Interviewer: What is the target?

Designer: The TnpV protein from Bacillota, or possibly one domain of it. The binder is an antibody Fv.

Interviewer: Here is the target sequence: MSEETLFEKLGVKYIEKDGIFYPLITLGGEENSTDVGKYGRMWMDYIQKEYPQRYRSLVRFGKLHDKATKVNEVAYELLEDIENEWLRKHKPKQSNSFVEMYQLRTQARMIAEEVVLHDVVNCFH

And the starting antibody: VH: QVQLVQSGAEVKKPGSSVKVSCKASGYTSTYAFYNWVRQAPGQGLEWMGEIILHDGNAYYNEKFKAKATITADKSTSTAYMELSSLRSEDTAVYYCARDVWINGEQKEYWGQGTTVTVSS VL: DIQMTQSPSSLSASVGDRVTITCRASQDIDKYLNWYQQKPGKAPKLLIYYADSLQSGVPSRFSGSGSGTDFTFTISSLQPEDIATYFCQQLGGDNFTFGGGTKVEIK

Predicted structure:
């Protein structure tokens, strides 16, 4: 906002990187400030590696971060559902054992994440 | 503001090769996609391939993978396409197109086309 | 390769008419489809990207719609300067295939 450059007169927006302002001329909004989340970032790496044509089209049309955010949301919903179901079925033998509950929660997360990575994150979207 | 200027028309013999250039002037970004599209006389459009200037990775329509080699020079904002083992059916106008994402929308600029004629 | 079936291959209409052109993809391409105008002897010009987004500077009489496999391009009121061939292009699969084109003429 502080200065109007030739690019601003032409309708080009700016982003800040390392204290320097650059014209926003990127691969489809890649410099967006939107946080896509852990599983969103993992999915972006997956789609870029395994489906580079799809990745390029997502970037070309400025849809990469929007899709990644949706993947992250679906991933966490599934993660929580699996964790909750597993913990409902697996109770500690001693109801007040911190060590048993820690082990069960750790196991629930490991099992849930394996499913989420396979069924949601490492998939074509 | 951005202009794409392609190299001039070429007349070639069967079996030879040709290298078409496409130079962008004005403000340019290394994040642009340079596409190559051909149009045979009286025919429709065929996408041949593209290159991302930033990393120099080229991607090809499988039909043209053995025919075309797409390269670019970042320092001059110039894309190249070399066609090998020319045949008469390679006679066409070859266009380059530069895609860039600016201000939340796609901007696409086309060169004037390069006519390549292959005749015995 | 994703095949694009564009219809009609040609049409003739009067100034002021509504013109509709369709493209059908052989596979789901989401909204990864562009529409182009090409006048004789000139390079194509992008009119609509992402199925329904109008490029800046393109008259509002041009519009697009659709997703998945069925797409429509519309000129709401045909003008003399709209005489051209129109192409769709899919960017949802491999090889970014163009449709066969639709030649638009004035009666």
């Amino acid at each position: 906002m502080s200065e109007e450059t030739l690019f601003e007169k032409l309708g080009v927006k700016y982003i800040e990187k390392d204290g320097i302002f650059y014209p926003l001329i990127t691969l489809g909004g890649e410099e967006n400030s939107t946080d896509v989340g852990k599983y969103g970032r993992m999915w972006m790496d997956y789609i870029q590696k395994e489906y580079p044509q799809r990745y390029r089209s997502l970037v070309r049309f400025g849809k990469l971060h929007d899709k990644a955010t949706k993947v992250n949301e679906v991933a966490y919903e599934l993660l929580e559902d699996i964790e909750n179901e597993w913990l409902r079925k697996h109770k500690p033998k001693q109801s007040n054992s911190f060590v048993e509950m820690y082990q069960l929660r750790t196991q629930a997360r490991m099992i849930a994440e394996e499913v989420v990575l396979h069924d949601v994150v490492n998939c074509f979207h | 503001q951005v202009q794409l200027v392609q190299s001039g028309a070429e007349v070639k013999k069967p079996g030879s090769s040709v290298k078409v250039s496409c130079k962008a002037s004005g403000y340019t970004s290394t994040y642009a996609f340079y596409n190559w599209v051909r149009q045979a006389p009286g025919q429709g459009l065929e996408w041949m391939g593209e290159i991302i200037l930033h990393d120099g990775n080229a991607y090809y329509n499988e039909k043209f993978k053995a025919k075309a080699t797409i390269t670019a020079d970042k320092s001059t904002s110039t894309a190249y396409m070399e066609l090998s083992s020319l045949r008469s059916e390679d006679t066409a106008v070859y266009y380059c197109a530069r895609d860039v994402w600016i201000n939340g929308e796609q901007k696409e600029y086309w060169g004037q086309g390069t006519t390549v004629t292959v005749s015995s | 390769d994703i095949q694009m079936t564009q219809s009609p291959s040609s049409l003739s209409a009067s100034v002021g008419d509504r013109v509709t052109i369709t493209c059908r993809a052989s596979q789901d391409i989401d909204k990864y489809l562009n529409w182009y105008q090409q006048k004789p002897g000139k390079a194509p010009k992008l009119l609509i990207y992402y199925a329904d987004s109008l490029q800046s500077g393109v008259p509002s009489r041009f519009s697009g719609s659709g997703s998945g496999t069925d797409f429509t391009f519309t000129i709401s009121s045909l003008q003399p300067e709209d005489i051209a061939t129109y192409f769709c292009q899919q960017l949802g699969g491999d090889n970014f295939t163009f449709g066969g084109g639709t030649k638009v003429e004035i009666k």

Where is the site?

Designer: It spans a helical stretch rich in arginine, including Arg54, Arg56, Arg60 and Phe61, a loop from Leu24 to Glu30, and a patch around Phe7 and Lys13. Target residues have no prefix, while H: and L: mark the heavy and light chains, each numbered sequentially. All structures and effects here come from computation, with none measured by experiment.

Interviewer: What happens with H:Asn35 to Asp, L:Tyr50 to Lys and L:Leu91 to Thr together?

Designer: The mutant is predicted to be deleterious, and it has no reliable pose. Originally H:Asn35 grazes Arg60, L:Tyr50 lies against Phe61 and Lys63, and L:Leu91 against Arg60 and Phe61. Stripping hydrophobic cover from Phe61 could hurt, but the edits cannot be separated.

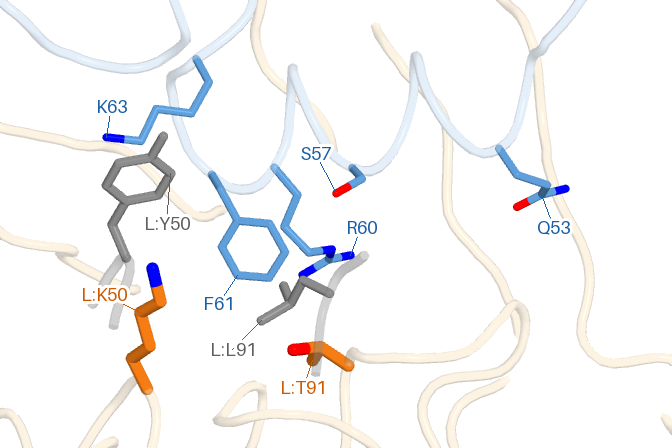
L:Leu91 to Thr and L:Tyr50 to Lys (old side chains gray, new orange), with target Gln53, Ser57, Arg60, Phe61 and Lys63 in blue. Only one of the repeated predictions is pictured each time, with dashes for its possible hydrogen bonds; the text follows the consensus of the predictions, so the two can differ.

Interviewer: And H:Asn35 to Glu alone?

Designer: The predicted effect is negative, again without a trustworthy pose. An acid near Arg60 looks attractive, but both acids tried here appear in losing mutants. This position usually faces into the antibody, so it may tolerate charge poorly.

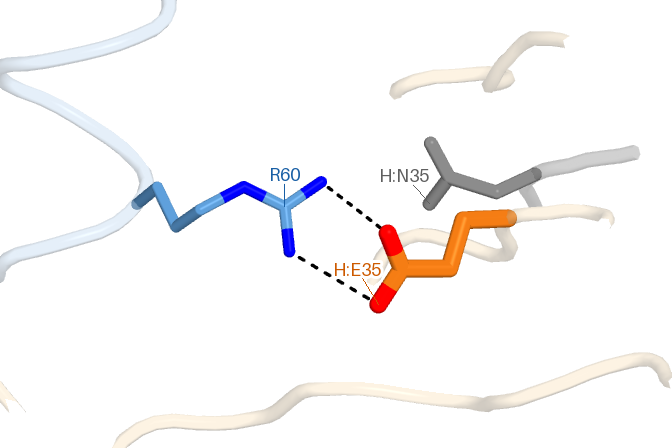
H:Asn35 to Glu, with target Arg60.

Interviewer: What about L:Gly93 to Ser?

Designer: It is predicted to be neutral. Serine only skims Gln53, as glycine does. The pose shifts and H:Tyr27 leaves Phe7, but the starting design remains the parent sequence, the best so far on which each mutant is built.

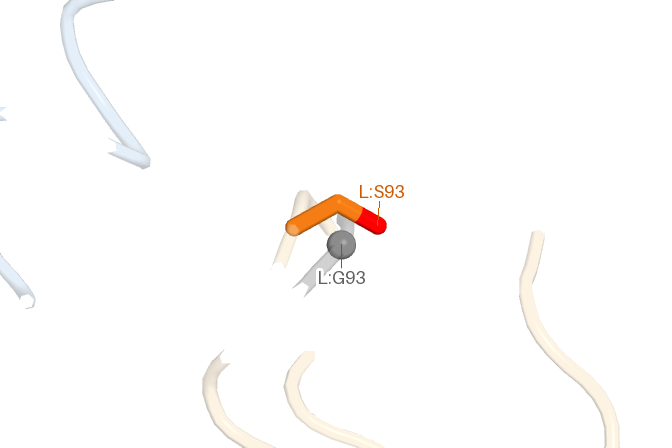
L:Gly93 to Ser, with the old binder laid onto the new pose and no target residue near enough to draw.

Interviewer: Suppose we combine H:Tyr31 to Leu, H:Asp99 to Trp and H:Asn103 to Gln?

Designer: The modelled interface holds level, so the edits are not kept. Position 31 lets go of Thr26 and Leu27, and position 103 trades its contacts with Gly11 and Lys13 for Val12. H:Trp99 rests on Val59 and Arg60 in place of a salt bridge, while H:Glu108 takes up pairing with Arg60. Gains and losses may cancel.

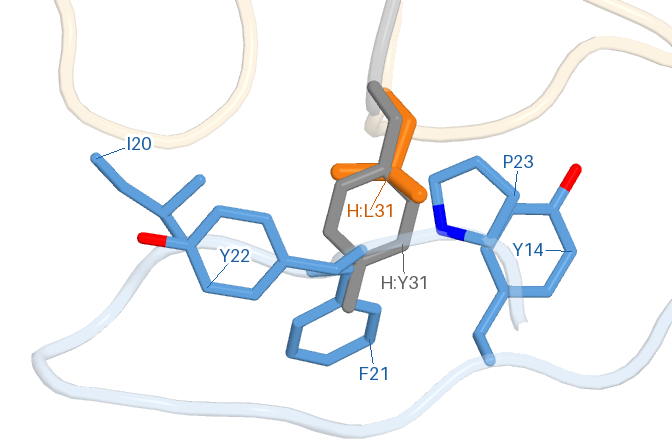
H:Tyr31 to Leu, with the old binder laid onto the new pose, and target Tyr14, Ile20, Phe21, Tyr22 and Pro23.

Interviewer: How do H:Phe33 to Trp, H:Glu50 to Lys and H:Tyr59 to Lys fare?

Designer: The modelled interface deteriorates, and no dependable pose emerges. All three original residues touch Arg56, and H:Glu50 forms salt bridges with it and Arg60. Lysines facing these arginines would plausibly be repelled, though the bulkier tryptophan could also contribute.

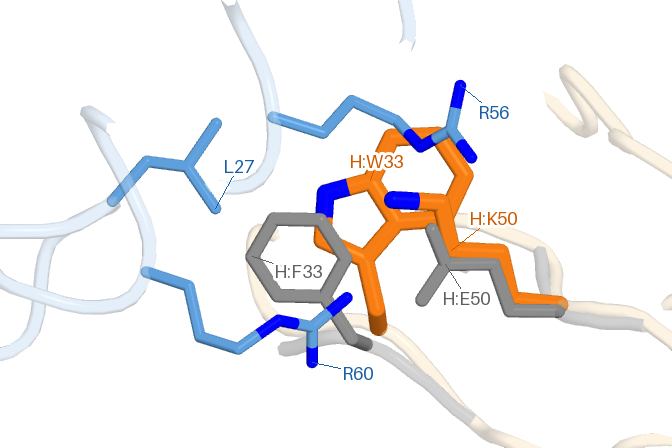
H:Phe33 to Trp and H:Glu50 to Lys, laid onto the earlier pose, with target Leu27, Arg56 and Arg60.

Interviewer: What does L:Asp30 to Val do?

Designer: The predicted effect is neutral. The aspartate only brushes Arg54 and Lys67 in this parent sequence, so there seems little to lose. Valine makes no lasting contact and is not retained.

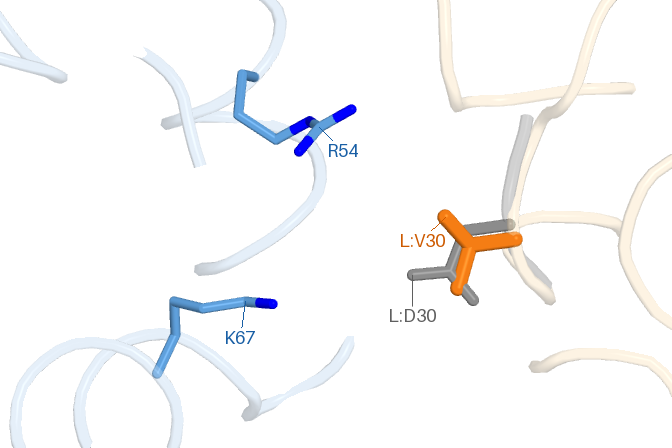
L:Asp30 to Val, with target Arg54 and Lys67.

Interviewer: And L:Tyr32 to Phe?

Designer: That is predicted to be beneficial, and it enters the parent sequence. Tyrosine in this CDR-L1 position contacts Arg54 and Phe61, whereas phenylalanine settles against Ser57, Leu58 and Phe61. Shedding the hydroxyl probably suits this more hydrophobic spot. Nearby, L:Asp30 gains a salt bridge to Arg54, and L:Phe96 reaches Arg60.

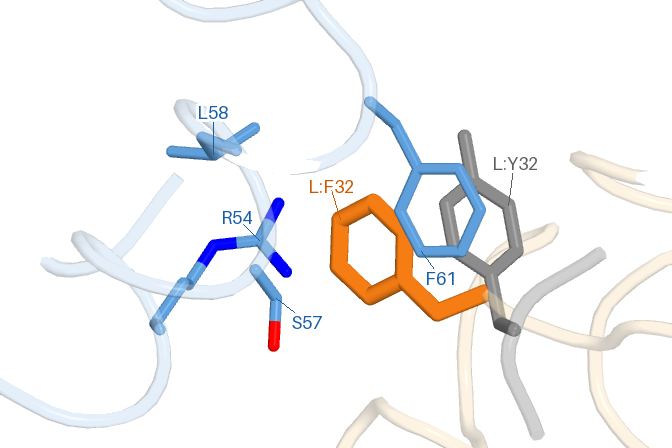
L:Tyr32 to Phe, with target Arg54, Ser57, Leu58 and Phe61.

Interviewer: What about H:His54 to Asn, in CDR-H2?

Designer: The modelled interface improves, and the edit is carried forward. Neither residue has a consistent target contact, so any effect is presumably indirect. H:Ile52 now meets Leu27, while H:Trp101 reaches Gly29 and hydrogen bonds to the Arg60 backbone.

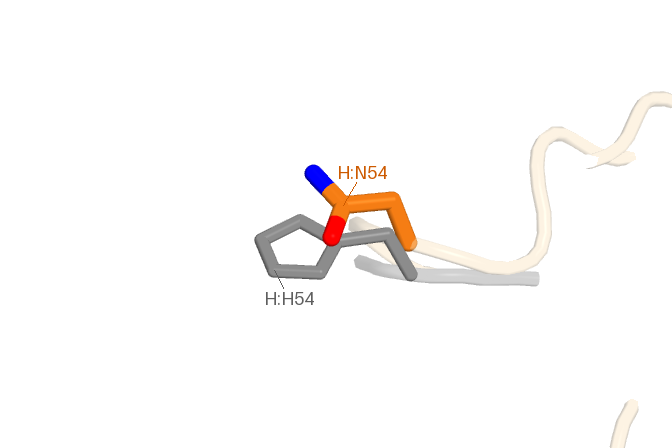
H:His54 to Asn, with the old binder laid onto the new pose and no target residue within drawing range.

Interviewer: What if L:Gly92 goes to Tyr?

Designer: The predicted effect is strongly negative. Glycine scarcely contacts Ser57, while tyrosine reaches Arg54 and Phe124. However, the L:Asp30 salt bridge to Arg54 disappears, as do the newly gained contacts with Leu27 and Gly29. The ring may disturb a better arrangement than it creates.

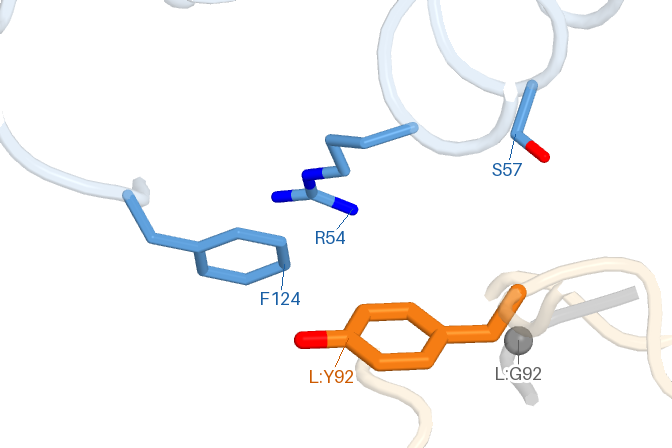
L:Gly92 to Tyr, with target Arg54, Ser57 and Phe124.

Interviewer: How about H:Tyr27 to Lys, H:Asn103 to Trp and L:Tyr50 to Phe?

Designer: Together they are predicted to be deleterious, and the pose moves. Position 27 gives up packing against Phe7, Leu10 and Ile25. H:Trp103 finds a broad surface including Phe7, Tyr14 and Phe21, but forfeits the asparagine's hydrogen bonds to the backbone of Gly11, Lys13 and Leu24. L:Phe50 keeps the tyrosine's partners, so I suspect the heavy-chain edits.

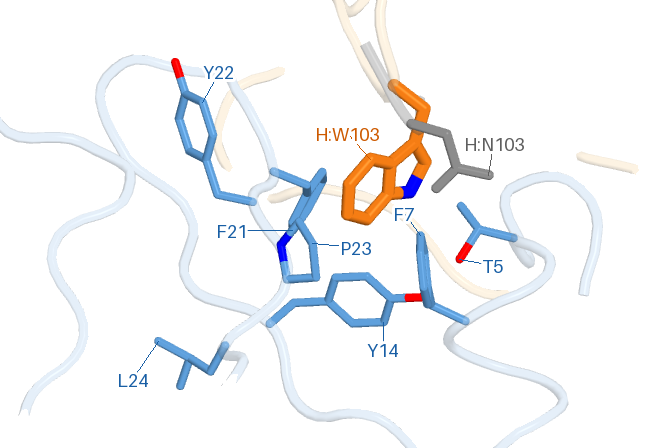
H:Asn103 to Trp, with target Thr5, Phe7, Tyr14, Phe21, Tyr22, Pro23 and Leu24.

Interviewer: What comes of L:Phe32 to Ala, L:Leu91 to Gly and L:Phe96 to Leu?

Designer: The modelled interface deteriorates. L:Ala32 still touches Phe61 but loses Ser57 and Leu58. L:Gly91 keeps the backbone hydrogen bond to Ser57 without the leucine's packing on Arg60 and Phe61, while position 96 stays against Arg60. The smaller side chains probably leave this helix poorly covered.

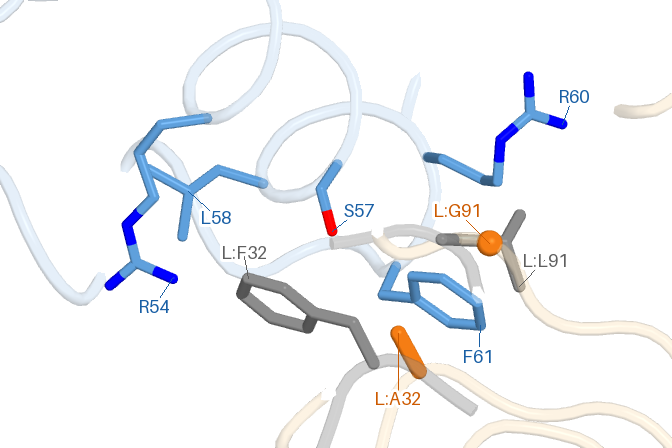
L:Leu91 to Gly and L:Phe32 to Ala, with target Arg54, Ser57, Leu58, Arg60 and Phe61.

Interviewer: And H:Glu50 to Val, H:Val100 to Ala and L:Phe96 to Tyr?

Designer: This mutant is predicted to be strongly deleterious, with its placement left uncertain. In the parent sequence, H:Val100 grazes Ile25 and Thr26, and L:Phe96 leans on Arg60. Removing the acid that pairs with Arg56 and Arg60 is a likely cause, though it is not isolated.

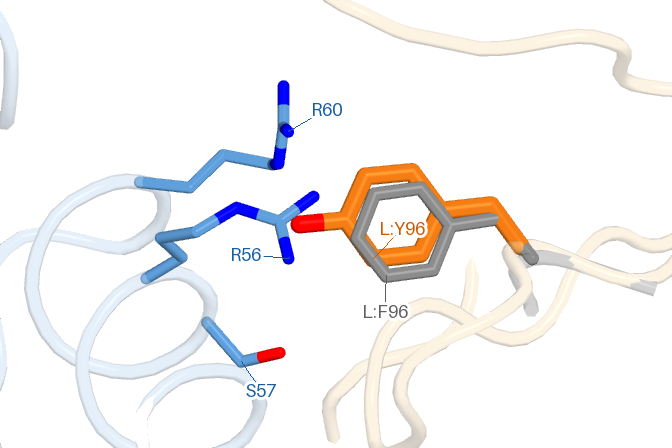
L:Phe96 to Tyr, laid onto the earlier pose, with target Arg56, Ser57 and Arg60.

Interviewer: What about H:Gly104 to Val, in CDR-H3?

Designer: The predicted effect is negative. A faint contact with Leu24 becomes a faint one with Leu6, the pose shifts, and H:Tyr31, H:Phe33 and H:Ile52 lose contacts with Thr26 or Leu27. Glycine may permit a loop shape that branched valine resists.

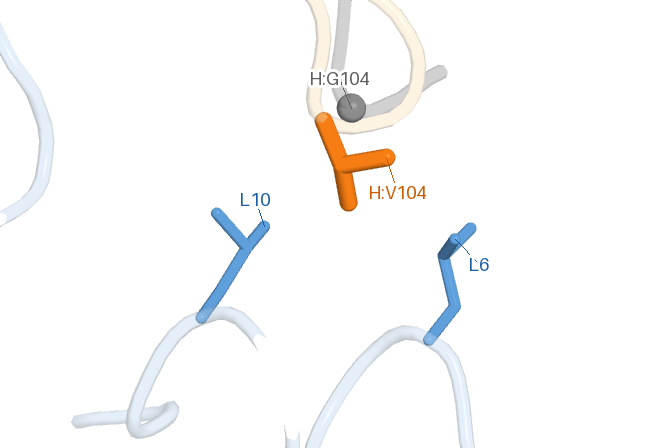
H:Gly104 to Val, with the old binder laid onto the new pose, and target Leu6 and Leu10.

Interviewer: How does the mutant with H:Glu50 to Ile, H:Trp101 to Met and L:Tyr50 to Phe do?

Designer: It is predicted to be deleterious, with a displaced pose. Isoleucine cannot form the glutamate's salt bridges. H:Trp101 spans Gly28, Gly29 and Phe61 and hydrogen bonds to the Thr26 and Arg60 backbones, whereas methionine retains only Phe61. Either loss could matter, while L:Phe50 again keeps Phe61 and Lys63.

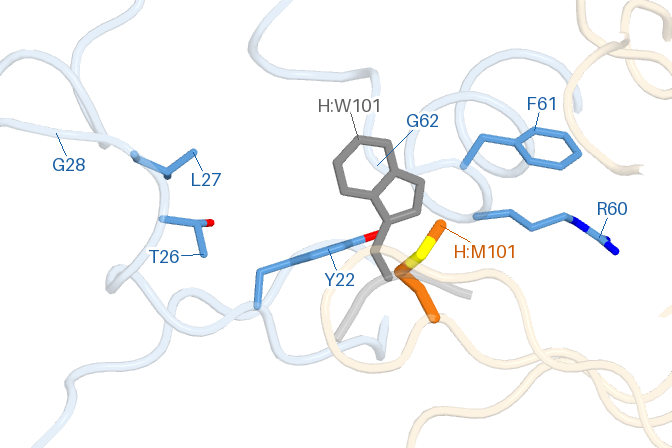
H:Trp101 to Met, with target Tyr22, Thr26, Leu27, Gly28, Arg60, Phe61 and Gly62.

Interviewer: What happens with H:Phe33 to Tyr, L:Gly93 to Ser and L:Phe96 to His?

Designer: The predicted effect is positive, and all three join the parent sequence. H:Tyr33 keeps Leu27 and Arg60 and adds a hydrogen bond to the Leu27 backbone. L:Ser93 lightly touches Gln53 and Ser57, and L:His96 eases away from Arg60. L:Asp94 replaces H:Glu50 as the salt-bridge partner of Arg56, and H:Asp99 loses its bridge to Arg60. The new hydrogen bond is an appealing explanation, especially as the serine was neutral earlier, but no mutant tests it alone.

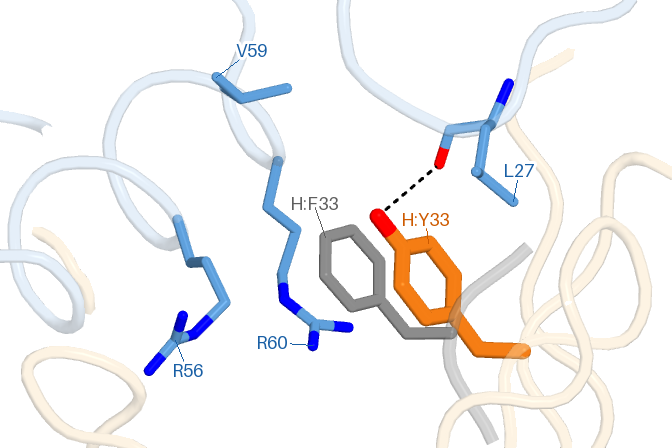
H:Phe33 to Tyr, with target Leu27, Arg56, Val59 and Arg60.

Interviewer: And H:Tyr27 to Leu, H:Glu50 to Gln and L:His96 to Asp?

Designer: The modelled interface deteriorates sharply. H:Leu27 keeps Phe7 but loses Leu6 and Leu10. H:Gln50 hydrogen bonds to Arg56, leaving L:Asp96 to pair with Arg60, and L:Asp30 loses its bridge to Arg54. Supplying the acid from another position apparently does not offset the combined losses.

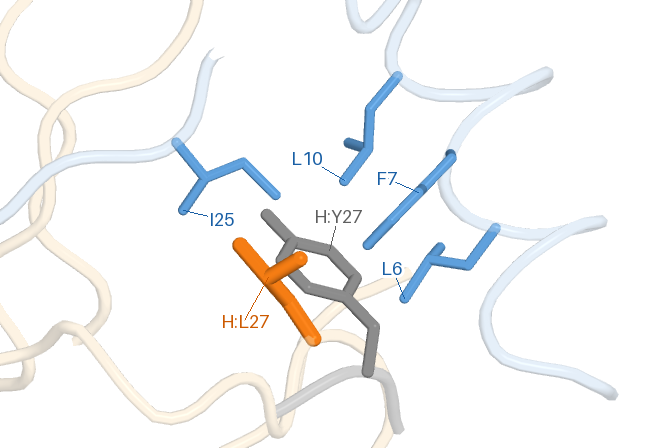
H:Tyr27 to Leu, with target Leu6, Phe7, Leu10 and Ile25.

Interviewer: What does L:Gly92 to Tyr do in this parent sequence?

Designer: It is again predicted to be strongly deleterious. Where glycine skims Gln53 and Ser57, tyrosine lies against Arg54 and Phe124, with a backbone hydrogen bond to Ser57. L:Asp30 once more loses Arg54, and L:Asp94 loses Arg56, although H:Glu50 regains it. The repeat suggests that a large ring fits badly here.

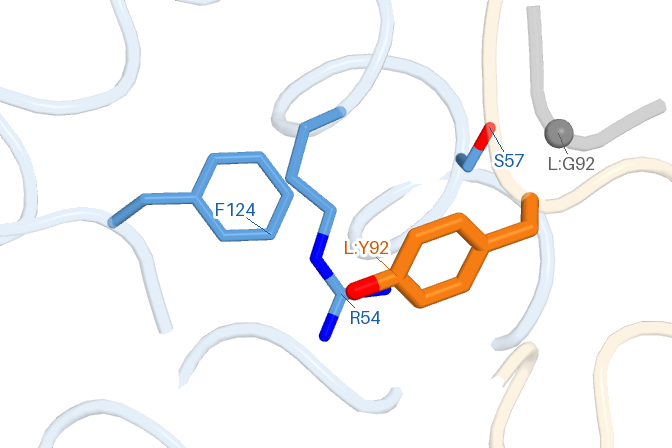
L:Gly92 to Tyr in the updated parent sequence, with target Arg54, Ser57 and Phe124.

Interviewer: Which design is best overall?

Designer: The one carrying H:Phe33 to Tyr, H:His54 to Asn, L:Tyr32 to Phe, L:Gly93 to Ser and L:Phe96 to His. Its predicted interface is far better than the starting one, though modelled with only moderate confidence.

Its sequence is: VH: QVQLVQSGAEVKKPGSSVKVSCKASGYTSTYAYYNWVRQAPGQGLEWMGEIILNDGNAYYNEKFKAKATITADKSTSTAYMELSSLRSEDTAVYYCARDVWINGEQKEYWGQGTTVTVSS VL: DIQMTQSPSSLSASVGDRVTITCRASQDIDKFLNWYQQKPGKAPKLLIYYADSLQSGVPSRFSGSGSGTDFTFTISSLQPEDIATYFCQQLGSDNHTFGGGTKVEIK

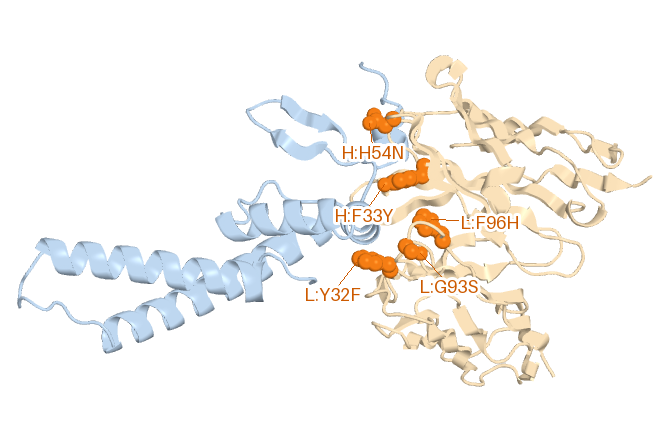
The whole final complex, with the target pale blue, the binder pale orange and side chains that differ from the start as orange spheres.

Interviewer: So what does this target want from a binder?

Designer: The predictions favor hydrophobic cover around Phe61, from L:Phe32, L:Leu91, L:Tyr50 and H:Trp101. They also favor acids facing the basic residues: H:Glu50 at Arg60, L:Asp94 at Arg56, and L:Asp30 at Arg54 and Lys67. Along the target's loops, the best model uses H:Tyr33, H:Trp101 and H:Asn103 for hydrogen bonds to the backbone, with H:Tyr31 and H:Ile52 against Leu27. The ring of H:Tyr27 covers Leu6, Phe7 and Leu10.

Single edits argue against tyrosine at L:Gly92, valine at H:Gly104 and glutamate at H:Asn35. With less certainty, since the edits came in groups, the predictions disfavor replacing H:Glu50 or H:Tyr27, placing lysines opposite the arginines, and shrinking the side chains around Phe61.